# Reading a minibinder's interface with a DjlA domain protein

The target is a co-chaperone DjlA N-terminal domain-containing protein from Alphaproteobacteria. Its site is mostly helical, mixing nonpolar side chains with charged ones.

Target sequence: MNTLDQESIIGVTALLVHAAKIDEKYSENEKKLIREFIKSYLKDDNIEEILKKAEELEHNSNQLLNFTNSIKKSTVEVKSDIIEHLWKIIISDNLVDQYESNLMRRICGLIYFPDKMSAEIKLKLQNDK

Starting 75-residue minibinder: QKSKKEKLALFALLFRRFEFSFLLYELYREQYEDKIAAGVDPDDPDVKDAAREMAGAAEDARELLSQIIAILASL

The two are predicted to dock like this:
């Protein structure tokens, strides 16, 4: 069972919201993907409270990535799940541009997740389309 | 030519991207400095990776700033 504390869930969700907004769109499909992420780590119905906190954190972006220190220590399975959700949002309606590629590489570096594994996840998701 | 509304939307997008690139620069700078303060060898691959990503994030921020300036000049 994958676990994250609530602050990490909020932080990862804020990053997903950022990924959804980087082309000015924050579509209902992207919100659905984000809610699915939150639901997979929470067992009760405070999903909307978490999303609201994450949207506020993303808006005040100077603290957006503080949670990454705790994610460094998580399992490769949790890291893979986070990276997969980021790629799902980035790929959902768009070709990946250079900013998005750099974003993903730099996030992987902050959480000690191998770039090769990130690339494999991206390719799998692109091929499933 | 892009409309004023389109230019302002692009400005807002570029500014958000710029802010995030600068945050990444700051976090990698902090990571680099923490490793140096802890006595990690400057030639350690993790130190070199932090320095490389710090420099790359700074360059991303510089490029976005250039684009922002161009949009503002076109208004």
């Amino acid at each position: 069972m994958n676990t994250l504390d609530q602050e990490s869930i909020i932080g990862v969700t804020a990053l997903l919201v950022h990924a959804a907004k980087i082309d000015e769109k924050y579509s209902e499909n992207e919100k659905k993907l984000i809610r699915e992420f939150i639901k997979s780590y929470l067992k009760d119905d405070n999903i909307e409270e978490i999303l609201k906190k994450a949207e506020e954190l993303e808006h005040n972006s100077n603290q957006l990535l503080n949670f990454t220190n705790s994610i460094k220590k998580s399992t490769v399975e949790v890291k893979s799940d986070i990276i997969e959700h980021l790629w799902k949002i980035i790929i959902s309606d768009n070709l990946v541009d250079q900013y998005e590629s750099n974003l993903m590489r730099r996030i992987c570096g902050l959480i000690y997740f191998p770039d090769k594994m990130s690339a494999e996840i991206k390719l799998k998701l692109q091929n499933d389309k | 030519q892009k409309s004023k509304k389109e230019k302002l939307a692009l400005f807002a997008l570029l500014f958000r991207r710029f802010e995030f690139s600068f945050l990444l620069y700051e976090l990698y700078r902090e990571q680099y400095e923490d490793k140096i303060a802890a006595g990690v060898d400057p030639d350690d691959p993790d130190v070199k990776d932090a320095a490389r990503e710090m420099a790359g994030a700074a360059e991303d921020a510089r490029e976005l700033l250039s684009q922002i300036i161009a949009i503002l000049a076109s208004l």

Every structure here, and every gain, loss or tie, is computed rather than measured. Each round mutates the incumbent, the best binder so far.

## Contacts from both binder helices

Q: Binder Ala57, on helix 2, grazes target Arg106. Does Ala57→Gln weaken the interaction?

A: Yes, the predicted interaction weakens. No reliable pose emerges, but there may be little room for a longer side chain.

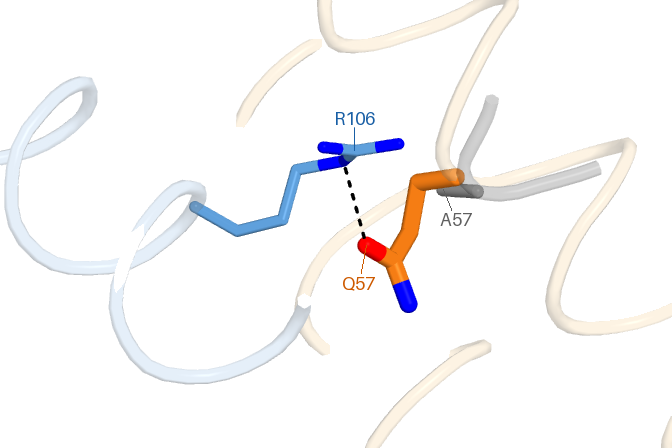
Ala57→Gln is shown by target Arg106, with the old side chain gray, the new one orange and target residues blue. These views use one predicted model apiece and draw its polar contacts as dashes; some don't hold up in repeat predictions, and the text doesn't count them.

Q: Binder Glu19, on helix 1, brushes target Ser61. Is binding preserved with Glu19→Trp?

A: No, predicted binding is reduced. The pose is uncertain, and that faint contact does not explain the loss.

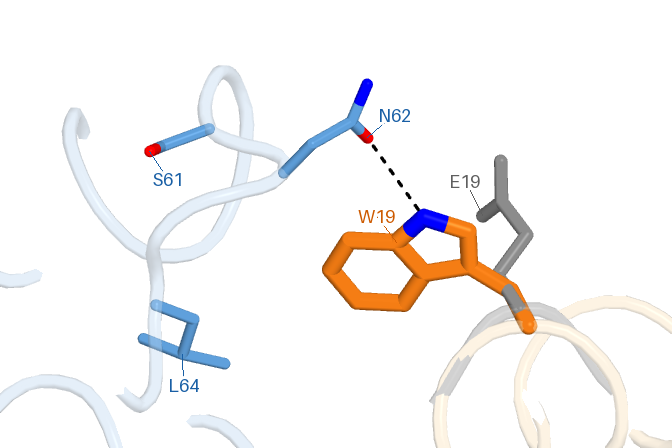
Glu19→Trp is shown with target Ser61, Asn62 and Leu64.

Q: Binder Phe20, on helix 1, nestles among target Leu15, His18, Leu64, Leu65 and Leu103. Would ordering Phe20→Arg give me a better binder?

A: No, a far worse one is predicted, without a dependable pose. Burying a charge among leucines is probably costly.

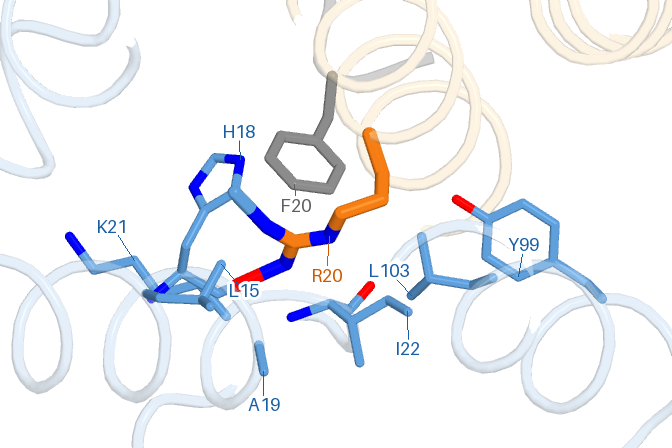
Phe20→Arg is shown with target Leu15, His18 and Leu103.

Q: Should I expect Phe20→Val, in that same pocket, to boost binding?

A: No, expect a steep decline. The pose is unresolved; valine is nonpolar but likely too small to replace the ring.

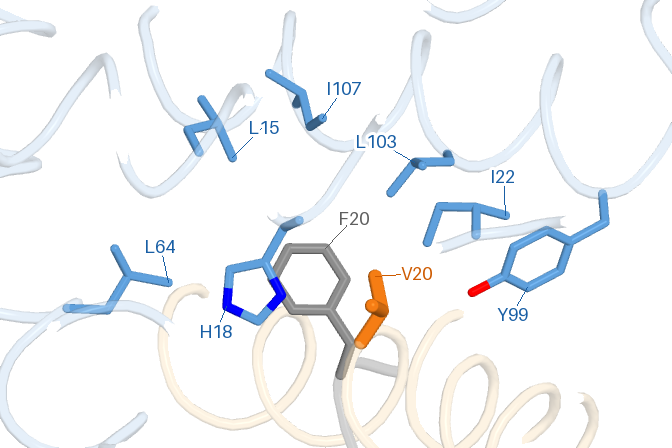
Phe20→Val is shown with target Leu15, Leu64 and Leu103.

## Around target Tyr112, Tyr99 and Arg106

Q: Binder Gln31, on helix 1, just reaches target Lys72 and Leu110. Is Gln31→Arg expected to enhance or reduce affinity?

A: It is expected to enhance it greatly, and becomes the incumbent. Arg31 hydrogen-bonds to target Tyr112 and the backbone of Gly109 and Leu110, while binder Asp46 also engages Tyr112. This network apparently outweighs repulsion from target Lys72.

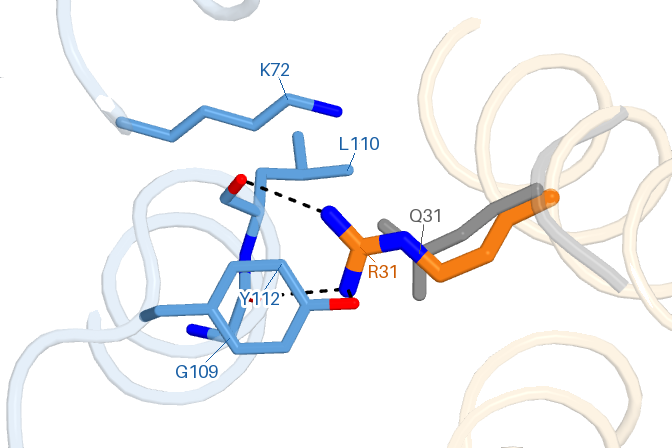
Gln31→Arg is shown with target Lys72, Gly109, Leu110 and Tyr112.

Q: Binder Leu64, on helix 2, rests against target Tyr99. Does Leu64→Tyr weaken the interaction?

A: No, the modelled interaction tightens, and the mutation is kept. Its partner is unchanged, but two aromatic rings may fit together better.

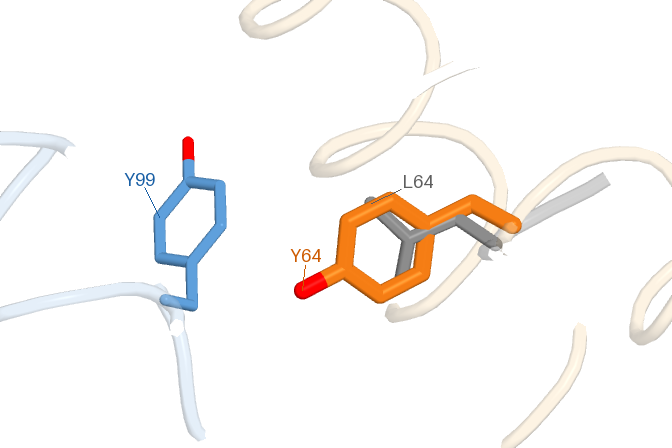
Binder Leu64→Tyr is shown with target Tyr99.

Q: Binder Ser21, on helix 1, lightly touches target Tyr99. Is binding preserved with Ser21→Asn?

A: Yes, predicted binding is essentially preserved, and the incumbent stays. Asn21 hydrogen-bonds to target Arg106, while binder Leu23 trades target Leu65 for Asn62. The new bond may only repay the cost of displacing water.

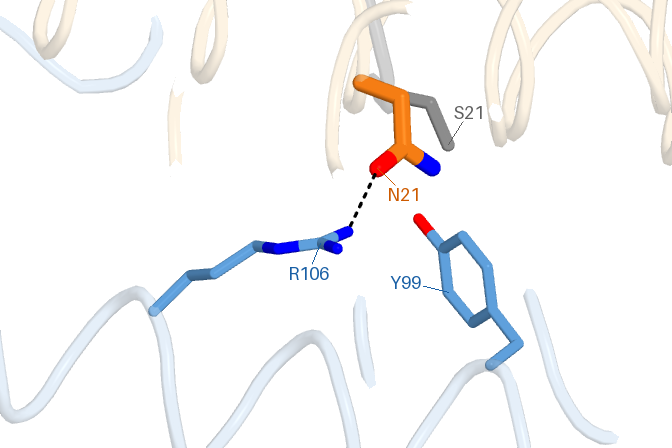
Ser21→Asn is shown with target Tyr99 and Arg106.

Q: Binder Ala57 now sits against target Arg106. Would ordering Ala57→Tyr give me a better binder?

A: No, the prediction is a much worse binder, with no settled pose. As with glutamine, crowding is plausible.

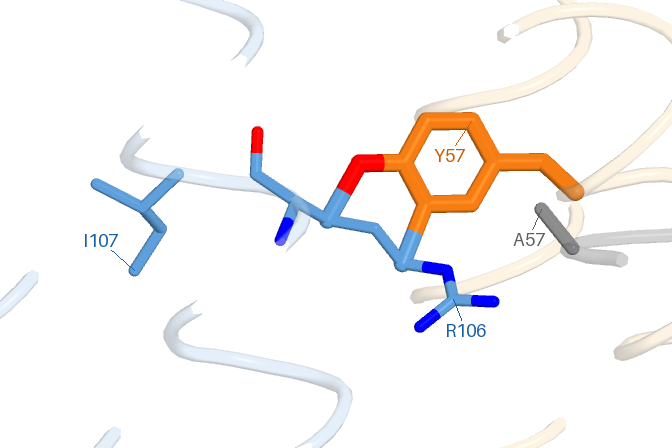
Ala57→Tyr is shown with target Arg106 and Ile107.

Q: Binder Arg17, on helix 1, forms a salt bridge with target Asp97, hydrogen-bonds to the Ile22 backbone and touches Tyr99. Should I expect Arg17→Tyr to boost binding?

A: No, expect a sharp decline. Tyr17 lies against target Ile22, Tyr99 and Leu103, and the binder shifts, rearranging neighboring contacts. The new packing apparently cannot replace the lost polar bonds.

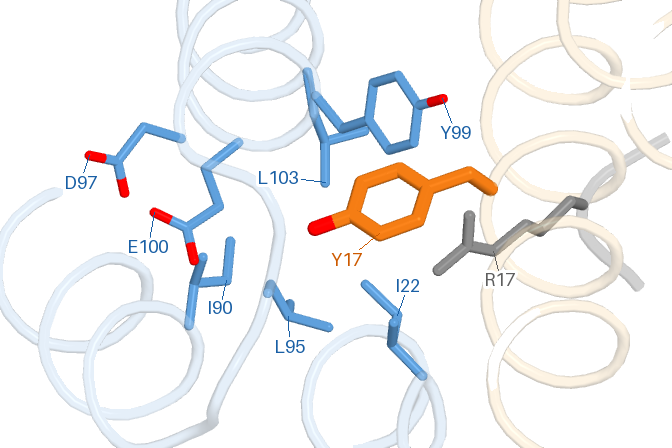
Arg17→Tyr is shown with target Ile22, Asp97, Tyr99 and Leu103.

Q: At the binder alanine beside target Arg106, is Ala57→Trp expected to enhance or reduce affinity?

A: It is expected to reduce it severely. No trustworthy pose results, again suggesting limited space.

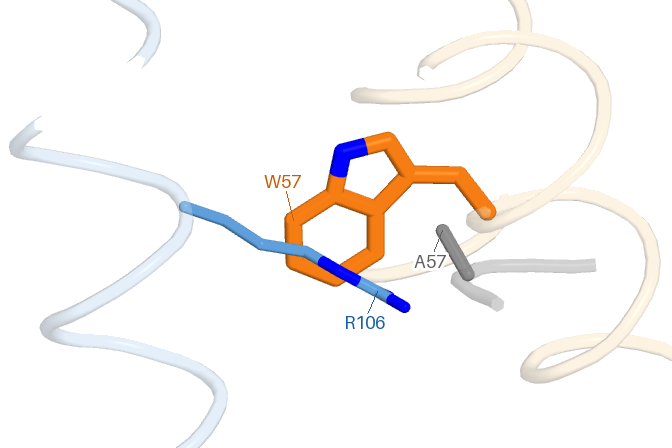
Ala57→Trp is shown with target Arg106.

## Helix 1 along the target's leucines

Q: Binder Phe20 now touches target Tyr99 as well as its original pocket. Does Phe20→Arg weaken this incumbent's interaction?

A: Yes, the computed interaction is far weaker, and the pose is unclear. The pocket still seems ill suited to a charge.

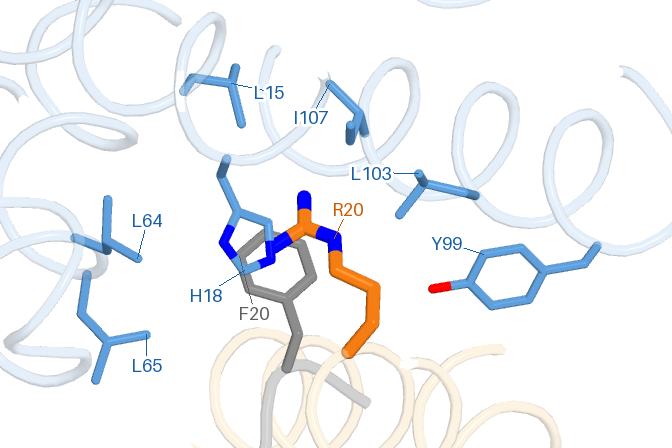
Phe20→Arg is shown with target Leu65, Tyr99 and Leu103.

Q: Binder Leu23 leans on target Leu65. Is binding preserved with Leu23→Arg?

A: Yes, predicted binding is about the same, so the incumbent remains. Arg23 hydrogen-bonds to target Asn66 and the backbone of Asn62 and Leu64, and binder Glu19 settles against target Ser61. These gains may simply offset lost nonpolar contact.

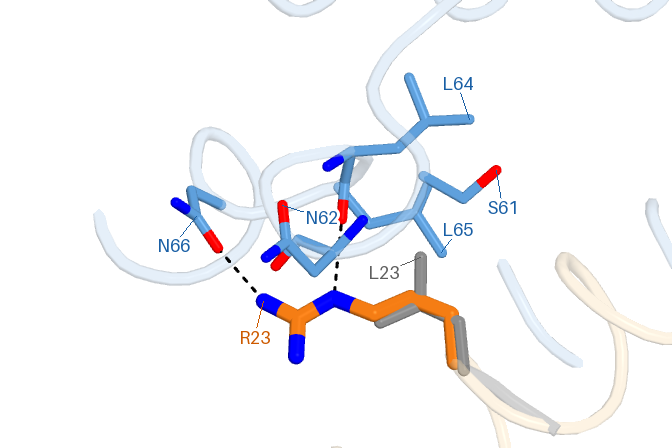
Leu23→Arg is shown with target Asn62, Leu64, Leu65 and Asn66.

Q: Binder Tyr28 lies against target Arg106, Gly109 and Leu110, hydrogen-bonding to the backbone of Arg106 and Leu110. Would ordering Tyr28→Leu give me a better binder?

A: No, a worse one is predicted. Leucine keeps the packing but loses those bonds. Binder Arg31 turns toward target Thr68 and Asn69, and the hydrogen bonds to target Gly109 and Tyr112 disappear. The tyrosine probably helps organize this network.

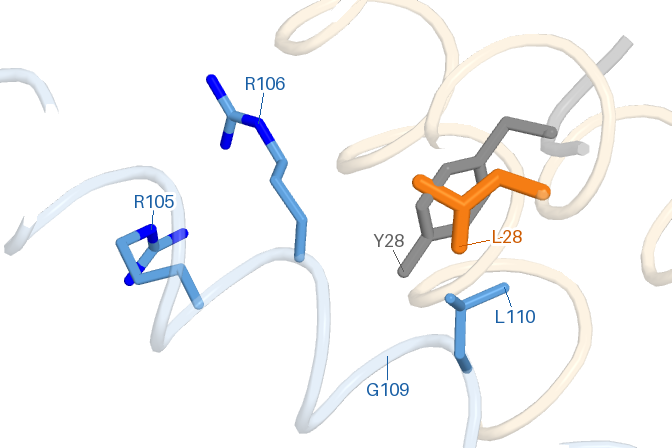
Tyr28→Leu is shown with target Arg106, Gly109 and Leu110.

Q: Binder Leu24 contacts target Leu65 and Arg106. Should I expect Leu24→Arg to boost binding?

A: No, expect a large decline. The pose is unreliable, but a positive charge between a leucine and another arginine is likely unfavorable.

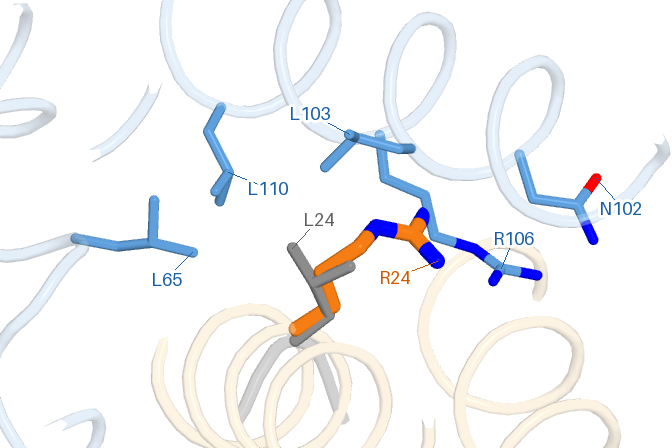
Leu24→Arg is overlaid on the earlier design's pose, with target Leu65 and Arg106.

Q: At binder Phe20, in the target's leucine-rich pocket, is Phe20→Gln expected to enhance or reduce affinity?

A: It is expected to reduce it greatly, with no convincing pose. Even an uncharged polar group seems a poor substitute for the ring.

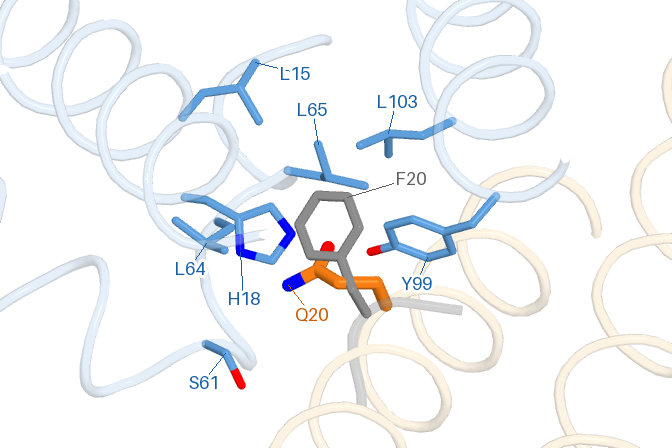
Phe20→Gln is shown with target Leu15, Leu64, Leu65 and Leu103.

Q: Binder Leu24 still meets target Leu65 and Arg106. Does Leu24→Phe weaken the interaction?

A: No, the predicted interaction tightens, making this the incumbent. Phe24 keeps both partners and adds target Leu103, Ile107 and Leu110, probably filling nonpolar space that leucine leaves empty.

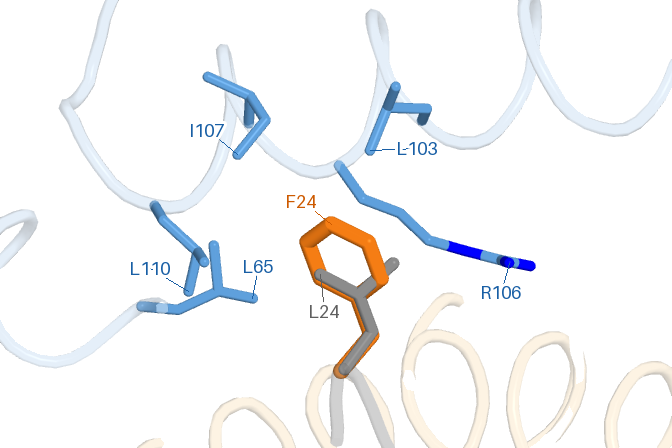
Leu24→Phe is shown with target Leu65, Leu103, Arg106, Ile107 and Leu110.

Q: Binder Phe20 holds the same pocket, now beside binder Phe24. Is binding preserved with Phe20→Arg?

A: No, modelled binding is reduced, though less sharply than in earlier rounds with this mutation. Arg20 retains only target His18 and Leu64 from the pocket and hydrogen-bonds to the Glu58 backbone. Binder Leu13, Arg16 and Arg17 lose their packing against target Ile22. Lost nonpolar contact is again the likely cause.

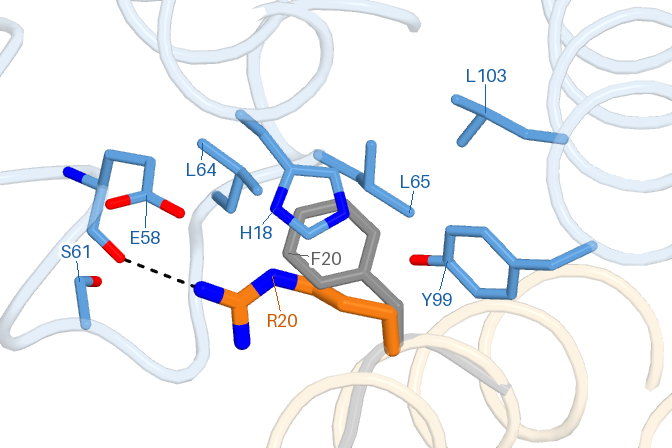
Phe20→Arg is shown with target His18, Glu58 and Leu64.

## The whole interface

The best design carries Gln31→Arg, Leu64→Tyr and Leu24→Phe. It is predicted to bind far better than the starting design, with a confidently modelled interface.

Final sequence: QKSKKEKLALFALLFRRFEFSFLFYELYRERYEDKIAAGVDPDDPDVKDAAREMAGAAEDAREYLSQIIAILASL

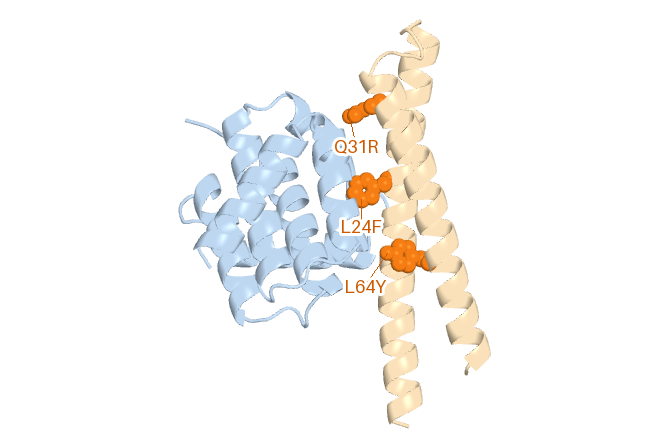
The final complex shows the target in pale blue and the binder in pale orange, with the mutated side chains as orange spheres.

The predictions favor an aromatic core on binder helix 1, with Phe20 in the target's leucine-rich pocket and Phe24 reaching target Leu103, Ile107 and Leu110. On helix 2, they prefer tyrosine to leucine at binder position 64, against target Tyr99.

Around that core, they favor specific polar partners: binder Arg17 with target Asp97, binder Tyr28 and Arg31 with the target backbone around Leu110, and Arg31 with target Tyr112. Salt bridges from binder Arg16, Glu53 and Asp60 also persist, though no round tests them.

They argue against shrinking binder position 20 or making it polar, placing a positive charge at 24, enlarging Ala57, putting tryptophan at 19, or giving up the polar bonds at 17 and 28. New hydrogen bonds alone are not enough: those at binder positions 21 and 23 bring no predicted gain.